Student: The target is a bacterial VOC domain-containing protein, or possibly one domain of it: MQLDHITIRTSNLPKARAFFLEVFPDLKERPRPKAIERVPGHWLYAGEEPIVHLISSFGGRLDQGGEAWDHIGFRLDDYAGFRDRLERLQIPYAPMDIPELDERRLFFRTPGGPLIEAVFRETHNKEEM

The starting binder is a nanobody: EVQLVESGGGLVQAGESLRLSCAASGSIILLSNFGWYRQPPGKQREGVAAINSNGKIAYAESVKGRFAISKANAKNTVYLQMNSLRPEDTAVYYCKVEIAYFGYWGQGTQVTVSS

The predicted pose of the binder on its target:
């Protein structure tokens, strides 16, 4: 199990982007998958991994709490086993796959509300390789 | 795919009430944040009321005490009870569902409040 990424939700997407790129010069922006483009945002890469995700909180502001961490992503193996465990524990979850990345994802919340994303890159090493 | 269907809009007189409904397809409502937004004629879309996945509610100052947001998880439906309506509440009302990278808007329902 590895930490895959953090996601920050912000009402000022250009300012947040500029902050991360200026403070962390090793971060580089690359295009996001089309599957997630409905919410404006940026993916910031350290090498080949998009470790920082920025997403917009949309239009007029209602909450007074401002911007915060949206969720944390973990990279895991065994999608079916993980899903079966969530079901046994009676934890509600939503599958949200990203076909462009050949990835399967499960979203669920802690009891206190923080959102978690489980990311499964169940790409087989080809056994003939 | 998530689809959102608003209903309950219409023409009413000032001081009357309306209840808007937003029915969501799919089972993501338990994990999602919901919001009601409105776009008055010739103005930008603005937030009206929101309810997060934990049931925490927020309102725009202009509607506090008059509007109430609620949700029925078993029906995948979010409601906006609008009481003591004023002409300035005239707008197209939209519901929005949001989780992580995914955000979905309904097509909107017209509310018109005549004096």
């Amino acid at each position: 199990m590895q930490l895959d990424h953090i996601t920050i939700r912000t009402s000022n997407l250009p300012k947040a982007r500029a902050f991360f790129l200026e403070v962390f010069p090793d971060l580089k922006e690359r295009p996001r998958p089309k599957a997630i483009e409905r919410v404006p945002g940026h993916w910031l890469y350290a090498g080949e991994e998009p470790i920082v995700h920025l997403i917009s909180s949309f239009g007029g502001r209602l909450d007074q709490g401002g911007e915060a961490w949206d969720h944390i992503g973990f990279r895991l193996d065994d999608y079916a086993g993980f899903r079966d465990r969530l079901e046994r524990l009676q934890i509600p979850y939503a599958p949200m796959d990203i076909p462009e990345l050949d990835e399967r994802r499960l979203f669920f919340r802690t009891p206190g509300g923080p959102l978690i994303e489980a990311v499964f890159r169940e790409t087989h090493n080809k056994e003939e390789m | 795919e998530v689809q959102l269907v608003e209903s309950g809009g219409g023409l009413v007189q000032a001081g009357e009430s309306l209840r808007l409904s937003c029915a969501a397809s799919g089972s993501i409502i338990l994990l999602s944040n919901f919001g009601w937004y409105r776009q008055p004629p010739g103005k930008q879309r603005e937030g009206v009321a929101a309810i997060n996945s934990n049931g925490k509610i927020a309102y725009a100052e202009s509607v506090k005490g008059r509007f109430a947001i609620s949700k029925a998880n078993a029906k995948n439906t979010v409601y906006l009870q609008m009481n003591s309506l004023r002409p300035e509440d005239t707008a197209v009302y939209y519901c929005k569902v949001e989780i992580a990278y995914f955000g979905y808007w309904g097509q909107g329902t017209q509310v018109t409040v005549s004096s």

Where do they meet?

Tutor: The site spans target strands and nearby loops. The binder's CDR3 lies against target residues including Arg9, Ile36, His53, Phe58, Met96 and Phe107, while CDR1 and CDR2 both reach the target's Arg109. Numbering is sequential along each chain, with no antibody scheme. All structures and outcomes here are computed predictions, not measurements.

Student: In CDR3, the binder's Ala100 rests on the target's Phe107 and makes a backbone hydrogen bond to Arg9. What does A100G do?

Tutor: It is predicted to be advantageous and is carried forward. Gly100 keeps the hydrogen bond and gives up the Phe107 contact, while the binder's Tyr101 trades the target's Ile55 for Trp43. Removing the methyl group may let the loop settle more comfortably.

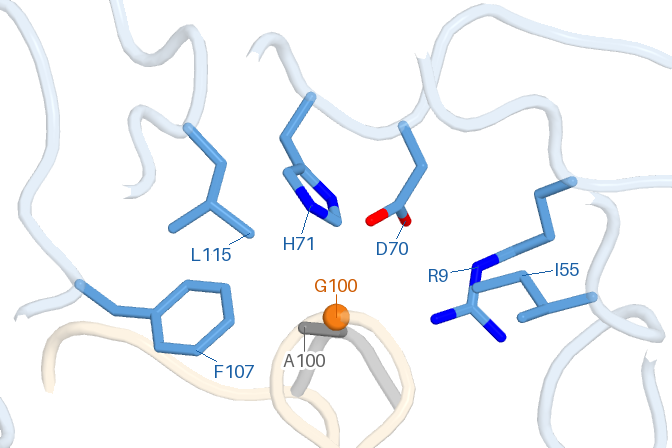
A100G near the target's Arg9 and Phe107, with the old side chain in gray, the new in orange and target residues in blue. In every panel, a dashed line is a polar contact in that particular model; some don't hold up in repeat predictions, and the text doesn't count them.

Student: The binder's Ser32, in CDR1, only grazes the target's Arg109. What about S32G?

Tutor: This mutation is predicted to be advantageous too, making S32G/A100G the best design so far. Gly32 has no consistent target contact, but the binder's Ser53 now lies against Arg109. The benefit may be indirect, through glycine's greater backbone freedom.

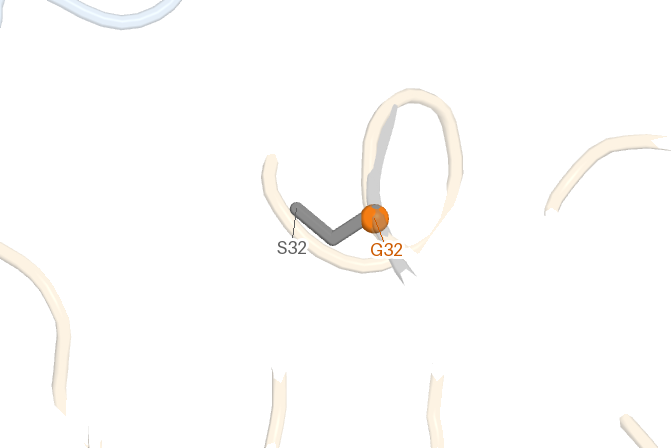
S32G, with no target residue close enough to be drawn.

Student: And G35A? The binder's Gly35, in CDR1, makes marginal contact with the target's Phe58.

Tutor: It is predicted to be tolerated, with no clear change, and is not kept. Ala35 sits against Phe58, and the binder's Tyr37 gains a hydrogen bond to the backbone of the target's Gly60. Added contacts alone do not ensure a better prediction.

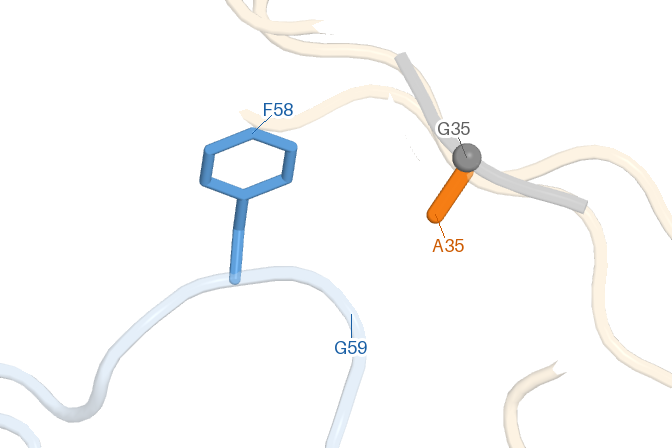
G35A beside the target's Phe58 and Gly59.

Student: In CDR3, the binder's Tyr101 touches the target's Ile36, His53, His71, Phe107 and Glu117, and hydrogen bonds to Arg105 and Glu117. How does Y101F fare?

Tutor: The variant is predicted to be damaging and is dropped. Phe101 keeps most of the packing, with Trp43 in place of Phe107, but loses the hydrogen bonds along with the hydroxyl. This partly polar pocket seems to prefer a side chain that can hydrogen bond.

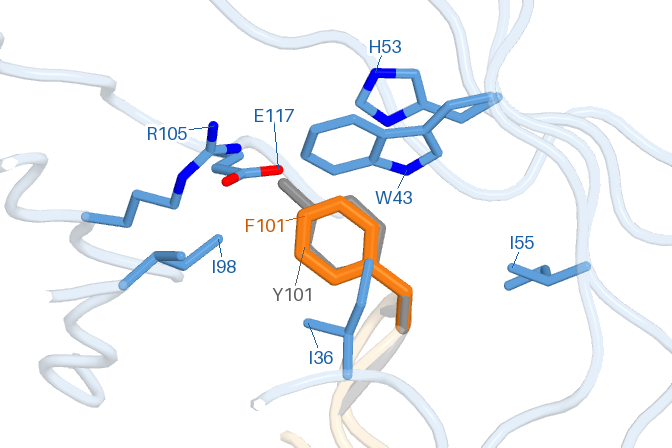
Y101F among the target's Ile36, Trp43, His53, Arg105 and Glu117.

Student: The binder's Ser53, in CDR2, lies against the target's Arg109 and hydrogen bonds to it. What happens with S53D?

Tutor: Aspartate is predicted to be tolerated but about equivalent, so serine stays. Asp53 forms a salt bridge with Arg109, and the binder's Leu30 gains a backbone hydrogen bond to the same arginine. The cost of stripping water from the charges may offset these gains.

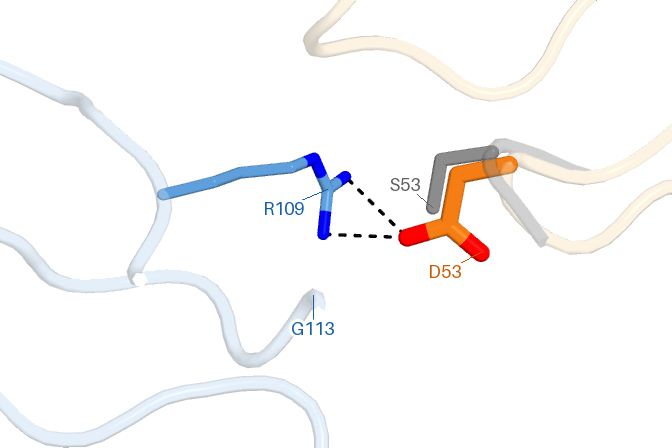
S53D with the target's Arg109 and Gly113.

Student: What about G103W? The binder's Gly103, in CDR3, just brushes the target's Arg38 and Val39.

Tutor: That is predicted to be damaging, and glycine remains. Trp103 reaches the target's Val39, Pro40 and Ser56, but the binder's Glu98 loses its contact with Val39, and Tyr101 its contact with His53. The bulky ring probably displaces the rest of the loop.

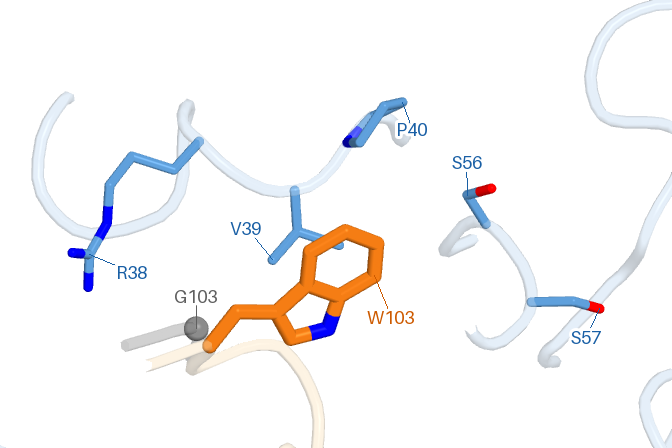
G103W near the target's Arg38, Val39, Pro40 and Ser56.

Student: The binder's Gly100 makes its backbone hydrogen bond to the target's Arg9. What does G100A do now that Gly32 is present?

Tutor: Restoring alanine is predicted to be damaging, so Gly100 stays. The hydrogen bond persists and the contact with the target's Phe107 returns, but the binder's Ser53 loses its packing against Arg109. Even a methyl group may be enough to shift how the binder sits.

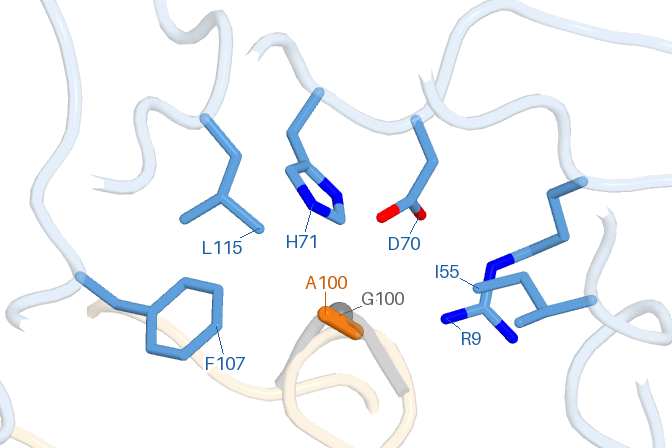
G100A beside the target's Arg9, His71 and Phe107.

Student: Y101E replaces the binder's tyrosine that hydrogen bonds to the target's Arg105 and Glu117 and lies among Ile36, His53, His71 and Phe107. How does it compare?

Tutor: It is predicted to be advantageous, and S32G/A100G/Y101E becomes the best design so far. Glu101 touches the target's Ile36, His53 and Ile55 and hydrogen bonds to Trp43 and His53. Those bonds may outweigh the nearby like charge of the target's Glu117 and the lost packing of the binder's Ser53 against Arg109. Together with Y101F, this suggests that hydrogen bonding matters more here than an aromatic ring.

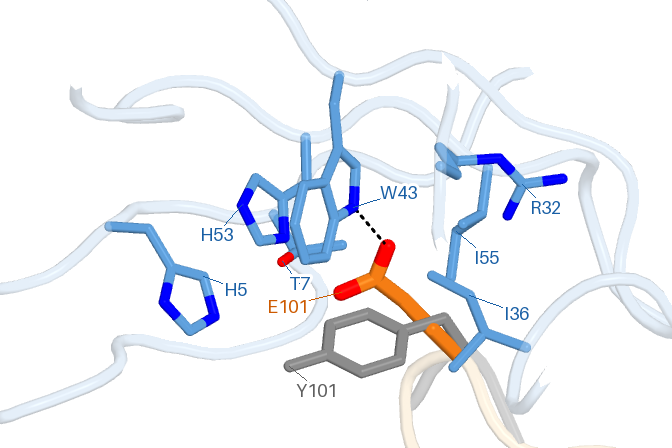
Y101E among the target's Ile36, Trp43, His53 and Ile55.

Student: In that design, the binder's Gly100 still holds the target's Arg9 through its backbone. What about G100M?

Tutor: Methionine is predicted to be severely damaging and is rejected. It keeps the Arg9 bond and contacts the target's His71, Phe107, Leu115, Ile116 and Glu117, while the binder's Phe102 reaches Ala35. However, the binder's Leu31 loses its backbone hydrogen bond to Arg109, suggesting that making room for methionine disturbs the interface elsewhere.

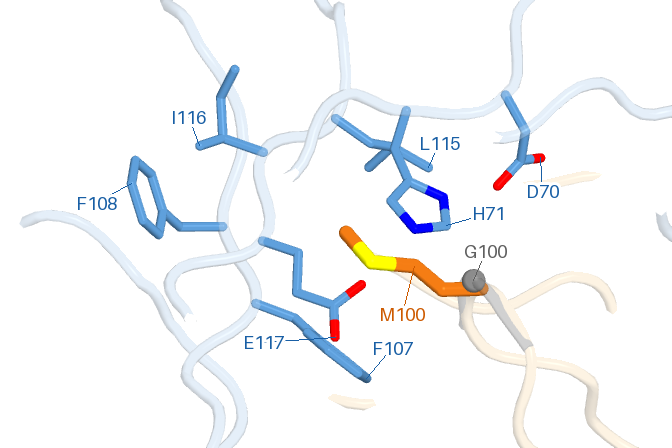
G100M among the target's His71, Phe107, Leu115, Ile116 and Glu117.

Student: And G100L, with a branched side chain replacing that Arg9-bonded glycine?

Tutor: This is also predicted to be strongly damaging and is not kept. The variant cannot be placed reliably on the target, so its contacts offer no explanation, though crowding would fit the other results here.

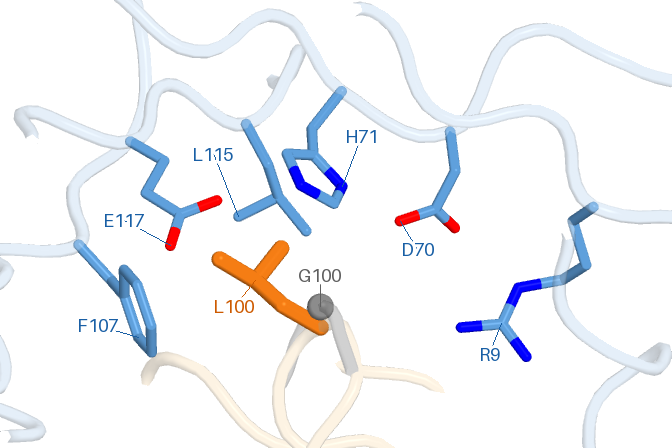
G100L with the target's Arg9, His71, Phe107 and Leu115.

Student: G100Y puts an aromatic ring at the same backbone contact with the target's Arg9. What follows?

Tutor: It is predicted to be highly damaging, and glycine stays. Again no dependable binding arrangement emerges. The ring is plausibly too large for the space.

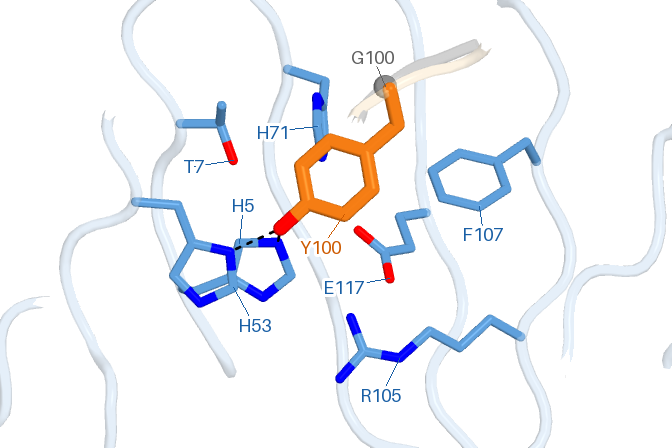
G100Y with the target's His5, His53, His71 and Phe107.

Student: In CDR2, the binder's Tyr59 scarcely reaches the target's Leu62. What does Y59H change?

Tutor: It is predicted to be tolerated, with essentially no difference, and is not adopted. His59 makes the same faint contact, so this position probably contributes little to the interface.

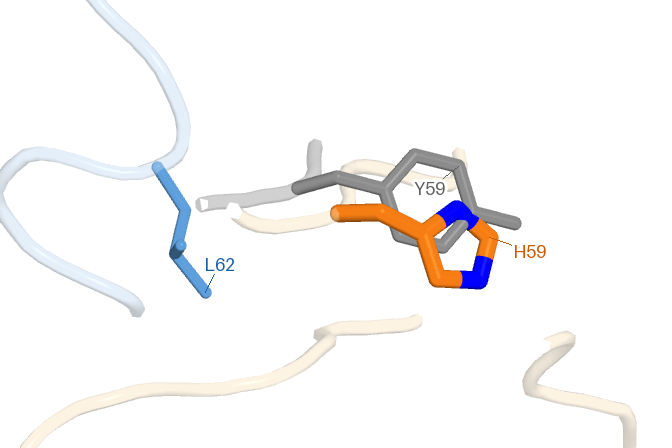
Y59H near the target's Leu62.

Student: The binder's Leu31, in CDR1, nestles against the target's Tyr93, Ala94, Phe108 and Arg109, with a backbone hydrogen bond to Arg109. How about L31A?

Tutor: The mutation is predicted to be very damaging, so leucine is retained. Ala31 keeps the hydrogen bond but loses all that packing, and a new contact between the binder's Glu101 and the target's Thr7 does not compensate. Leucine appears to serve as a hydrophobic anchor.

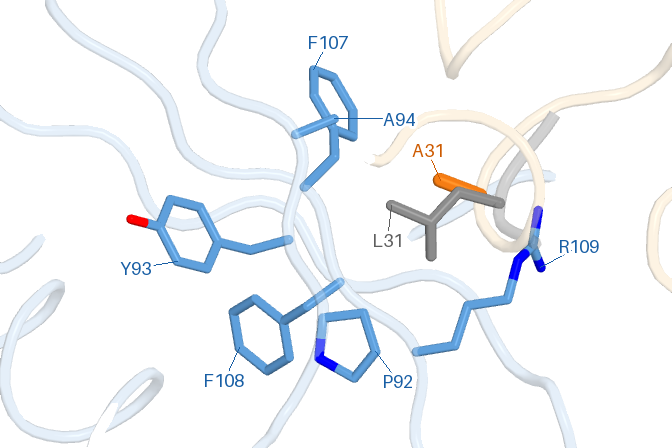
L31A beside the target's Tyr93, Ala94, Phe108 and Arg109.

Student: What does G100K do, adding a positive charge where the binder's glycine bonds to the target's Arg9?

Tutor: Lysine is predicted to be severely damaging and is discarded. It forms a salt bridge with the target's Glu117 and hydrogen bonds to His5 and His53, but sits near the positive Arg105 and lacks the Arg9 backbone bond. The binder's Glu101 gains a salt bridge to Arg32 while losing its His53 hydrogen bond. The binder's Glu98 also loses its salt bridge to Arg9, and Lys96 its bond to the Arg38 backbone. Lysine seems to gain its partners at the expense of the loop's existing network.

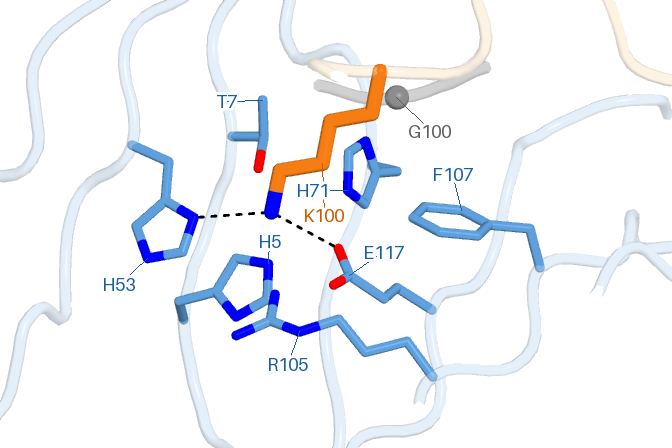
G100K among the target's His5, His53, Arg105 and Glu117.

Student: The binder's Phe102, in CDR3, rests on the target's Ile36, Met96, Ile98 and Phe107. What about F102W?

Tutor: Tryptophan is predicted to be tolerated without a clear gain, so phenylalanine stays. Trp102 keeps those contacts and adds the target's Arg105, while the binder's Lys96 loses its bond to the Arg38 backbone. Either ring appears to cover this hydrophobic patch adequately.

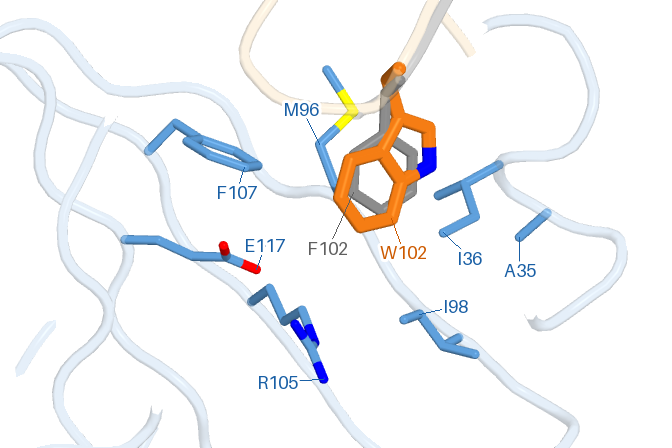
F102W against the target's Ile36, Met96, Ile98, Arg105 and Phe107.

Student: With Glu101 now next to the binder's Arg9-bonded glycine, how does G100A fare?

Tutor: Once more it is predicted to be damaging and is not kept. Ala100 retains the Arg9 bond and touches the target's Phe107, but the binder's Lys96 loses its bond to the Arg38 backbone. Alanine costs less than the larger residues, which fits a tight space or a backbone shape suited to glycine.

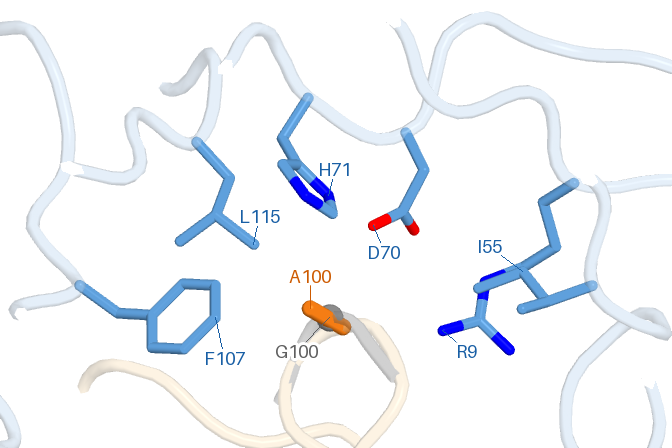
G100A near the target's Arg9, His71 and Phe107.

Student: Which design comes out best overall?

Tutor: S32G/A100G/Y101E is predicted to be strongly advantageous over the start, although confidence in its modelled interface is only moderate. Its sequence is: EVQLVESGGGLVQAGESLRLSCAASGSIILLGNFGWYRQPPGKQREGVAAINSNGKIAYAESVKGRFAISKANAKNTVYLQMNSLRPEDTAVYYCKVEIGEFGYWGQGTQVTVSS

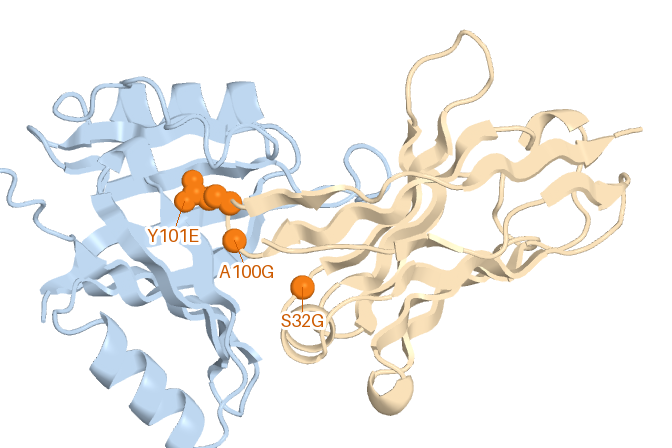
The whole final complex, with the target in pale blue, the binder in pale orange and the side chains changed by S32G/A100G/Y101E as orange spheres.

Student: So what does this target want from a binder?

Tutor: The predictions favor a substantial hydrophobic side chain at binder position 31, where leucine meets the target's Tyr93, Ala94, Phe108 and Arg109, and glycine over serine at 32. In CDR3 they favor glycine at 100, bonded through its backbone to the target's Arg9, and a hydrogen-bonding side chain at 101, with glutamate the best of those tried. Either phenylalanine or tryptophan suits 102. The binder's Glu98 salt bridge to Arg9 and its Ile99 packing against Met96 and Phe107 also support the modelled interface, though no mutation tests them directly.

The predictions argue against any side chain at 100, especially a large one, and against alanine at 31, phenylalanine at 101 and tryptophan at 103. The mutations at 35, 53 and 59 make little difference, and extra contacts seem to count for less than a comfortable fit of CDR3.